Designing a minibinder for a bacterial pRiA4b Orf3-like protein

The target is a bacterial plasmid pRiA4b Orf3-like domain-containing protein, possibly just one domain of it.

Target sequence: MKAYIFKVSLFYSKRIYRRIACLGSQSLDDLHQAIFSAFDRYDEHLYSFYFPSKSTQSMRLIRSSVQYSHPMALDGMTYHEQHDATGVSIESLGLLEKQKIYYLFDYGDKWWHEVTYEGIKDCKEKEYPSVLLKKGDSPEQYPDVDEYE

Starting binder, 94 residues: RPMSEFEARAGLDLPARPDERRLAHMVSPGEGVADGAALYETPDGRFRLVHVTVTPRGTTPVVTYYDDEDEARAAFRALAARYPGGVVRIRRPR

Predicted starting complex, target first:
Amino acid sequence: MKAYIFKVSLFYSKRIYRRIACLGSQSLDDLHQAIFSAFDRYDEHLYSFYFPSKSTQSMRLIRSSVQYSHPMALDGMTYHEQHDATGVSIESLGLLEKQKIYYLFDYGDKWWHEVTYEGIKDCKEKEYPSVLLKKGDSPEQYPDVDEYE
Amino acid sequence: RPMSEFEARAGLDLPARPDERRLAHMVSPGEGVADGAALYETPDGRFRLVHVTVTPRGTTPVVTYYDDEDEARAAFRALAARYPGGVVRIRRPR
């Protein structure tokens, strides 16, 4: 089956990454759910995907780029173009091989990821999205906190 | 429809701006009801405490500002103490 391949690394710790296969008909929300699971997260939060118009590692330029966000975040006050992540298919994005986009999970704790589109491959997975490879341990979702009930 | 833990967390996340840092949060789910609290450090050196309450009319955020971090953290703990079953997470000071 033809699948779109993404290498998803932690922006500030790029040795920790996951490789994920998606169908072209799946949405950016489906990709979000795959990333969420691939990094062993358990509390859902709002998220965004950022599409800088040129190759950059500048957080300022990334934050000001076109974004696709969780539907509940669309009522936010923003000066930048924002779209519903559930309403866009991966194949409709016109991604170029090796193109980098950026995924923010949790607007409060700000988990940034670099997402590199690696092209299309024939895959034999039972379900999609599927995690093809994990490198490095998942960080705790809430590091450096005291937790109690 | 009852408010889920995710809806409470989303309600706490929405006021957060890209340049604010979350210092603490609590979600107290009940049967079909969830309240929440979060403390943020703002870029201008202030601290923003958010309390989201669920009522029959919907979800209501209440926002209070503090100039002092220790005072803000104490206020968060006092608010969280009103919810003995809530899951509380407090980021250690730098």

The site is acidic and rich in loops. The binder's first helix lies against target Asp43 to Leu46 and Met72, the stretch after it meets target Asp106 to Lys110, and its fifth strand pairs with the target's tail around Asp144 to Tyr148.

All structures and binding changes here are computed, not measured. Each design is compared with the parent sequence, the best so far.

1. Would you keep the A10V+R89Y design or drop it? Prediction: Drop it; binding suffers badly. In the parent, binder Ala10 rests against target Leu46 and Met72, while strand residue Arg89 forms salt bridges with target Asp43 and Glu147. The variant cannot be placed reliably. Crowding by valine or loss of arginine's charge could be responsible.

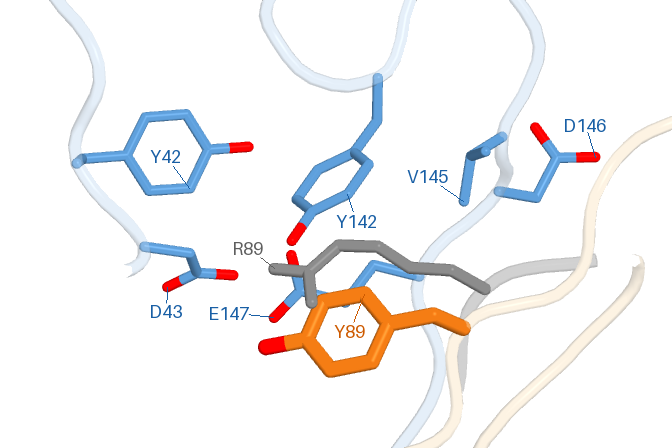
R89Y near target Asp43, Tyr142 and Glu147, with the old side chain gray, the new one orange and target residues blue. Here and below, any dashes link polar atoms that lie close in one sampled model; the text counts only contacts that most of the models share.

2. Does R91A+R92Q strengthen the binder's hold on the target? Prediction: No, binding gets much weaker. Near the binder's C-terminus, Arg91 pairs with target Asp109 and Arg92 with target Asp146. Without them no dependable binding arrangement emerges, plausibly because two positive charges facing an acidic surface disappear together. The parent stays.

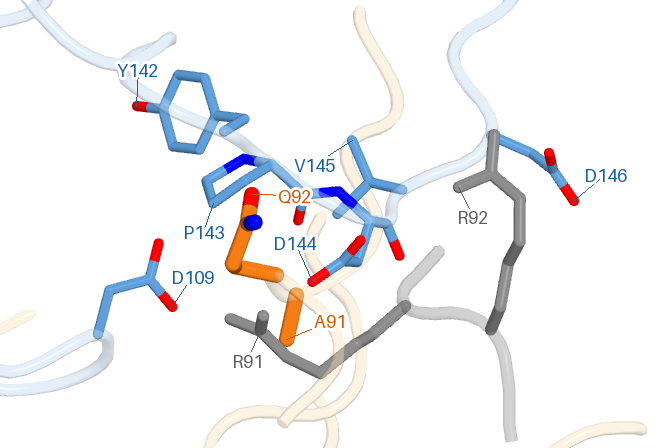
R91A+R92Q laid onto the earlier design's pose, near target Asp109, Asp144 and Asp146.

3. Might R77E make this a weaker binder? Prediction: Not weaker; stronger, in fact. Arg77, in the binder's second helix, only grazes target Tyr148, whereas glutamate hydrogen-bonds to it. Binder Leu14 also gains contact with target Ala73. Either may contribute, and this becomes the parent sequence.

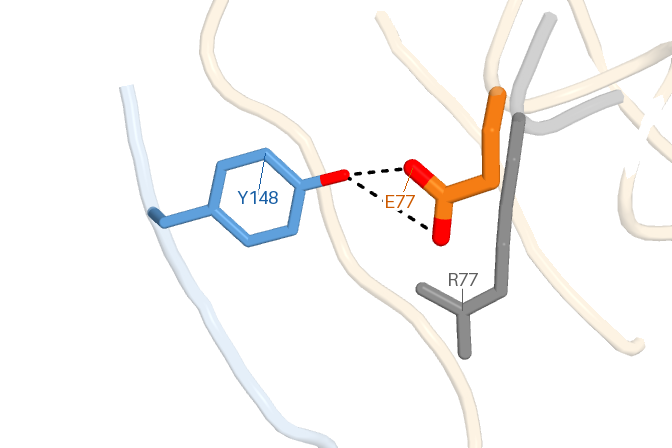
R77E beside target Tyr148.

4. Should I prioritize P18E+V87I? Prediction: Yes; binding rises. Binder loop residue Pro18 merely brushes target Lys110, while Glu18 makes a salt bridge with target Arg63. On the fifth strand, Ile87 lies against target Glu147 as valine did. The charge pair is a tempting explanation, but neither change is tested alone. Both carry forward.

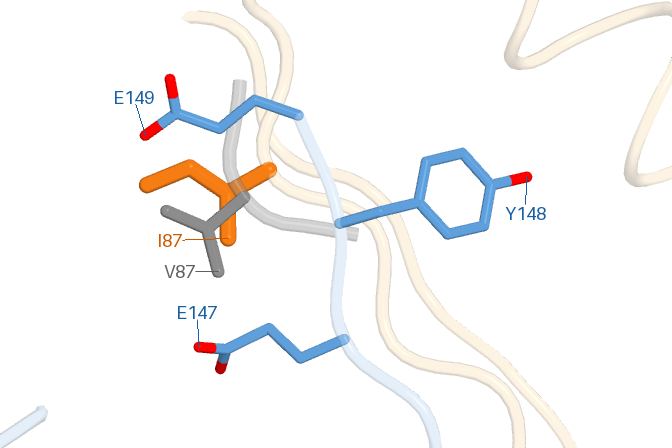
V87I near target Glu147, Tyr148 and Glu149.

5. Will the target be bound less tightly after G86A? Prediction: Yes, far less tightly. Either residue in this binder loop hardly reaches target Tyr148 and Glu149, so local contacts do not explain the loss. Glycine may allow a backbone turn into the fifth strand that alanine strains. The parent keeps Gly86.

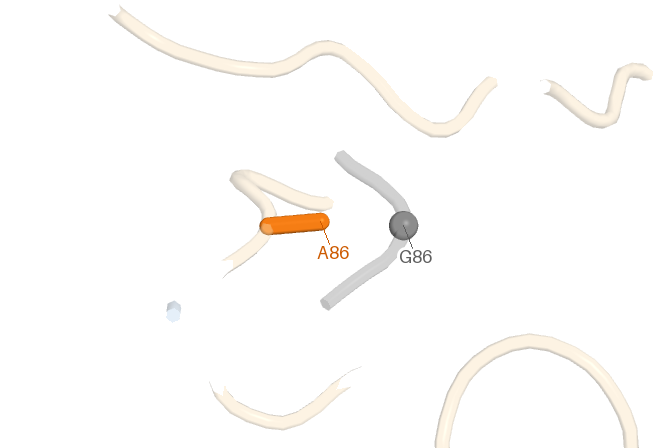
G86A, with no target residue close enough to draw.

6. Determine whether binding rises after D13W+V88I+R89K. Prediction: No, it falls sharply. Binder Asp13, in the first helix, hydrogen-bonds to target His45 and the Leu46 backbone; tryptophan finds no lasting contact, and the binder shifts. Ile88 and Lys89 preserve their predecessors' strand contacts, making D13W the likeliest, though unproven, cause. The design is dropped.

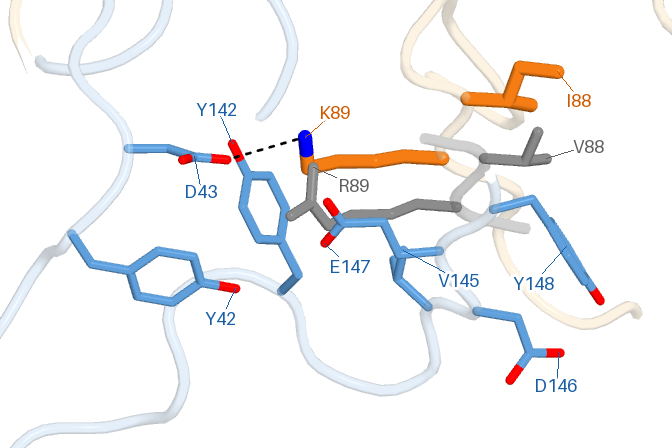
V88I+R89K near target Asp43, Glu147 and Tyr148.

7. Would you keep or drop P15A+E18P+E77R? Prediction: Keep it; binding improves, giving a new parent. Two changes undo earlier ones: binder Pro18 still touches target Arg63 but has no salt bridge, and Arg77 gives up the hydrogen bond to target Tyr148. Neither interaction therefore seems essential. Binder position 15 makes no steady contact before or after, so contacts leave the gain unexplained. Alanine might suit the first helix better than proline.

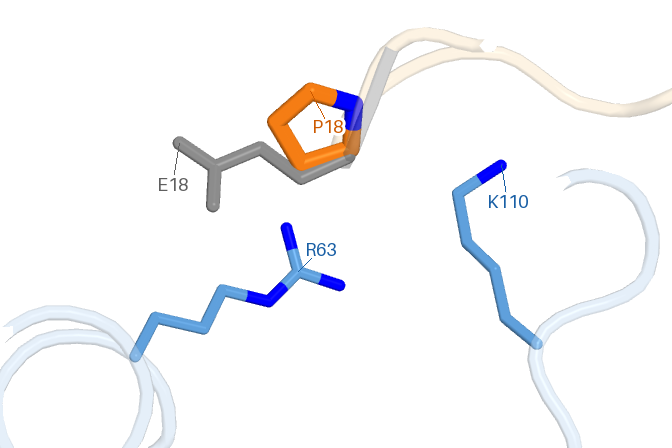
E18P near target Arg63 and Lys110.

8. Does E7L+R9Y+P29A strengthen the hold? Prediction: No, binding stays roughly where it was. In the binder's first helix, Leu7 adds contact with target Met72, while Tyr9 trades arginine's salt bridge to target Asp43 for a hydrogen bond and stays against target His45. Binder loop position 29 remains out of contact. Nothing carries forward.

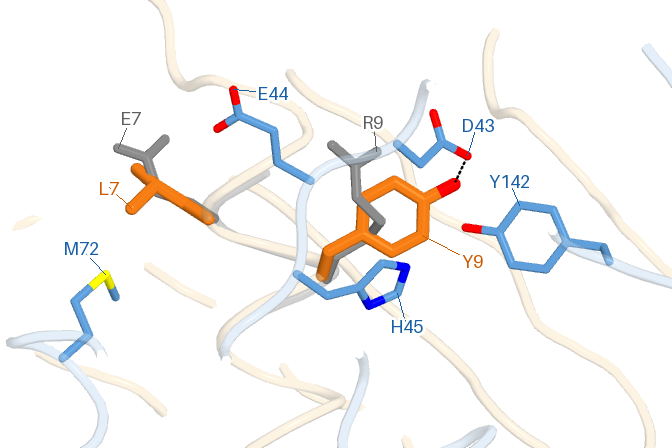
E7L+R9Y near target Asp43, His45 and Met72.

9. Could you tell me whether I90M weakens binding? Prediction: Not weaker, just about equivalent. Methionine loses binder Ile90's packing against target Tyr148 but retains the backbone pairing with target Asp146, which may be what matters at this strand position. Ile90 stays.

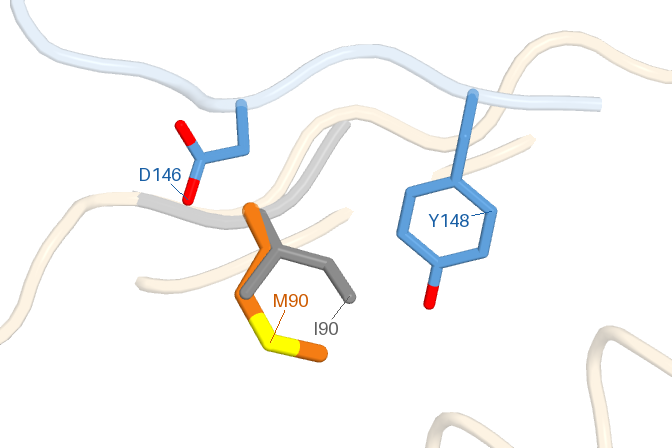
I90M near target Asp146 and Tyr148.

10. Should I prioritize R92I? Prediction: No particular reason; binding is essentially unchanged. Binder Ile92 gives up the salt bridge with target Asp146, but keeps the backbone bond to target Asp144 and nestles against Val145. Binder Val88 also loses its hold on target Tyr148. A charge at 92 appears dispensable by itself. The parent stands.

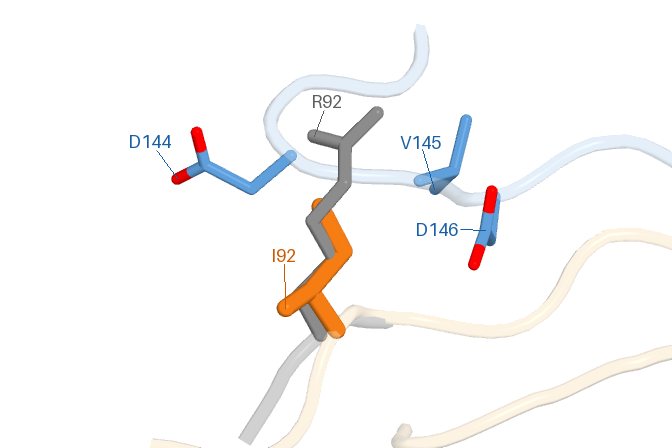
R92I beside target Asp144, Val145 and Asp146.

11. Will the target be held less tightly after V88R? Prediction: No, about equally tightly. The binder strand's backbone bond moves from target Tyr148 to Glu149, where Arg88 adds a salt bridge. Binder Arg89 meanwhile loses its bridge to target Glu147, so gain and loss may cancel. Val88 stays.

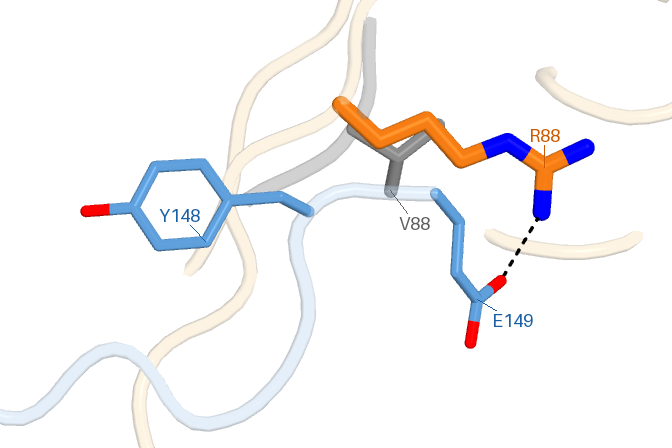
V88R beside target Tyr148 and Glu149.

12. Determine whether binding rises after P84R+V88Y. Prediction: No, it stays about flat. Binder loop residue Pro84 only skims target Glu149, and arginine finds no regular partner. Binder Tyr88 preserves valine's backbone bond and packing with target Tyr148, suggesting room for a larger side chain. Neither change is adopted.

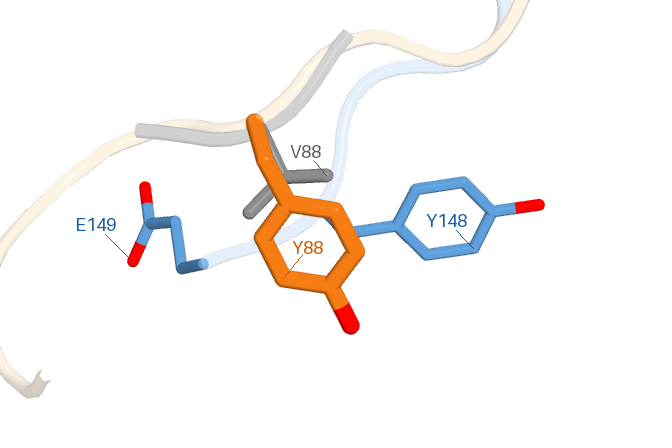
V88Y beside target Tyr148 and Glu149.

13. Would you keep or drop R9H? Prediction: Either way; binding hardly shifts. Like tyrosine earlier, histidine in this binder helix position hydrogen-bonds to target Asp43 and lies against His45. That apparently substitutes for arginine's salt bridge. The parent retains Arg9.

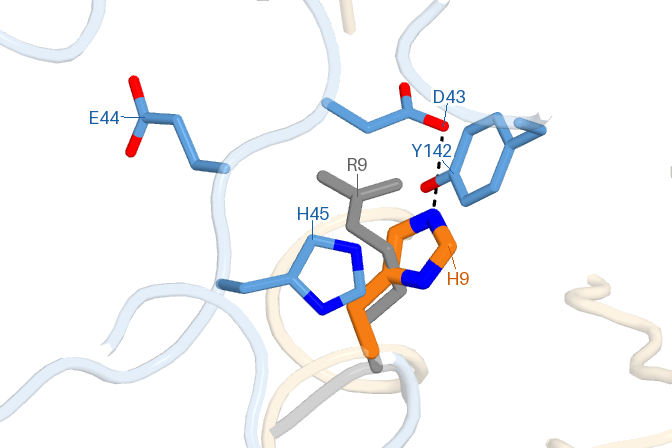
R9H near target Asp43, Glu44 and His45.

14. Does R9A+A10M+R92L strengthen the hold? Prediction: No, binding gets weaker. Binder Ala9 cannot bond to target Asp43. Met10 adds contacts with target Glu44 and His45, but binder Phe6 loses target His45 and His70, perhaps through crowding. Binder Leu92 touches target Asp146 but lacks the backbone bond to Asp144. No single change can be blamed, and all are discarded.

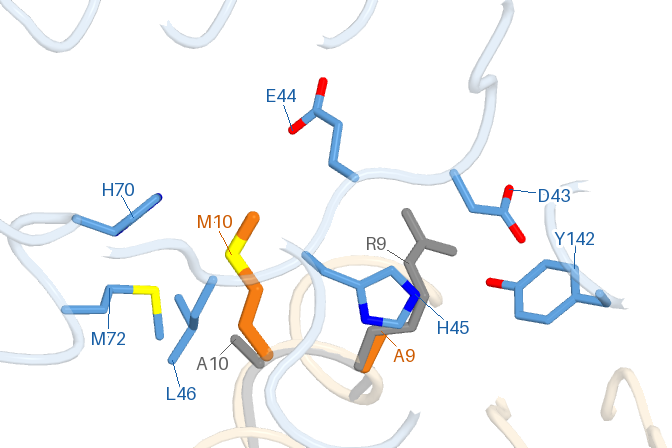
R9A+A10M near target Asp43, His45, Leu46 and Met72.

15. Might F6M+R22K make this a weaker binder? Prediction: Not weaker, just comparable. In the binder's first helix, Met6 keeps phenylalanine's contacts with target Glu44, His45 and His70, losing Leu46 and Met72. On its first strand, Lys22 still pairs with target Asp109, though no longer Asp106. Preserving greasy bulk and positive charge seems sufficient. The parent is unchanged.

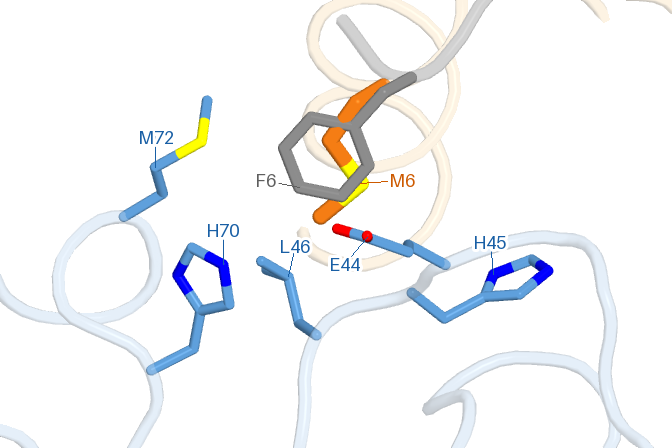
F6M near target His45, His70 and Met72.

16. Should I prioritize I90V? Prediction: No particular reason; binding is about the same. Like methionine, the smaller valine loses contact with target Tyr148 while the binder backbone stays bonded to target Asp146. This again suggests that strand pairing counts for more than the side chain here. Ile90 remains.

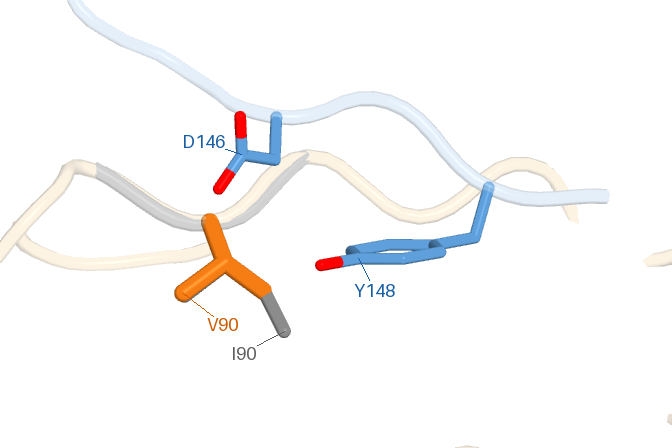
I90V near target Asp146 and Tyr148.

17. Will the target be bound less tightly after R17E? Prediction: Yes, much less tightly. Binder loop residue Arg17 hydrogen-bonds through its backbone to target Lys110, which Glu17 scarcely reaches. Binder Phe6 also loses target Glu44 and His45. Since the lost bond to Lys110 used the backbone, the effect is probably indirect: reversing the charge may disturb the loop or repel the acidic site. The change is rejected.

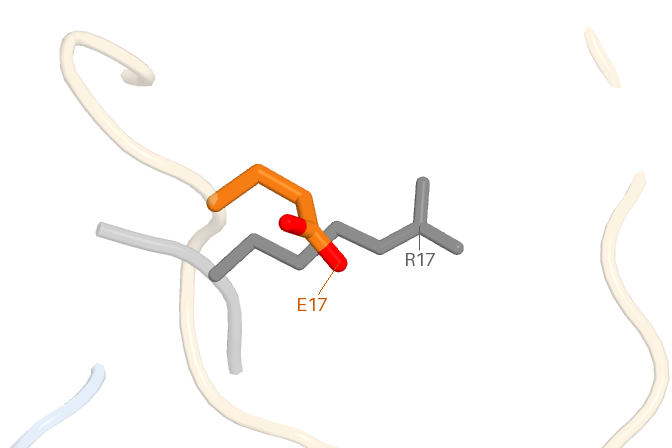
R17E, with no target residue near enough to be shown.

The best overall is design 7, predicted to bind far better than the start. It differs from the start only by P15A+V87I, neither tested alone and neither making a steady target contact in the final model.

Final sequence: RPMSEFEARAGLDLAARPDERRLAHMVSPGEGVADGAALYETPDGRFRLVHVTVTPRGTTPVVTYYDDEDEARAAFRALAARYPGGIVRIRRPR

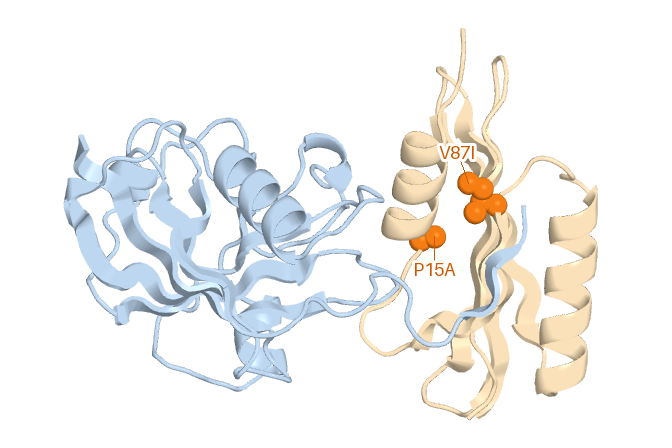
The final complex, with the target pale blue, the binder pale orange and side chains that differ from the start as orange spheres.

What does this target want from a binder? On the binder's first helix, the predictions favor a large hydrophobic residue at 6, a side chain at 9 that can bond to target Asp43 (arginine, histidine or tyrosine), and probably small Ala10 and hydrogen-bonding Asp13. They favor keeping Gly86 and Arg17, along with positive charges at binder positions 22, 89 and 91 facing target Asp109, Asp43 and Glu147. Along the target's tail, backbone pairing through binder positions 88, 90 and 92 appears more important than side-chain identity.

The clearest changes to avoid are G86A and R17E, each predicted to be very costly alone. Enlarging Ala10, putting tryptophan at 13, removing the charge at 89 or neutralizing 91 and 92 together also looks risky, though that evidence comes only from combined changes.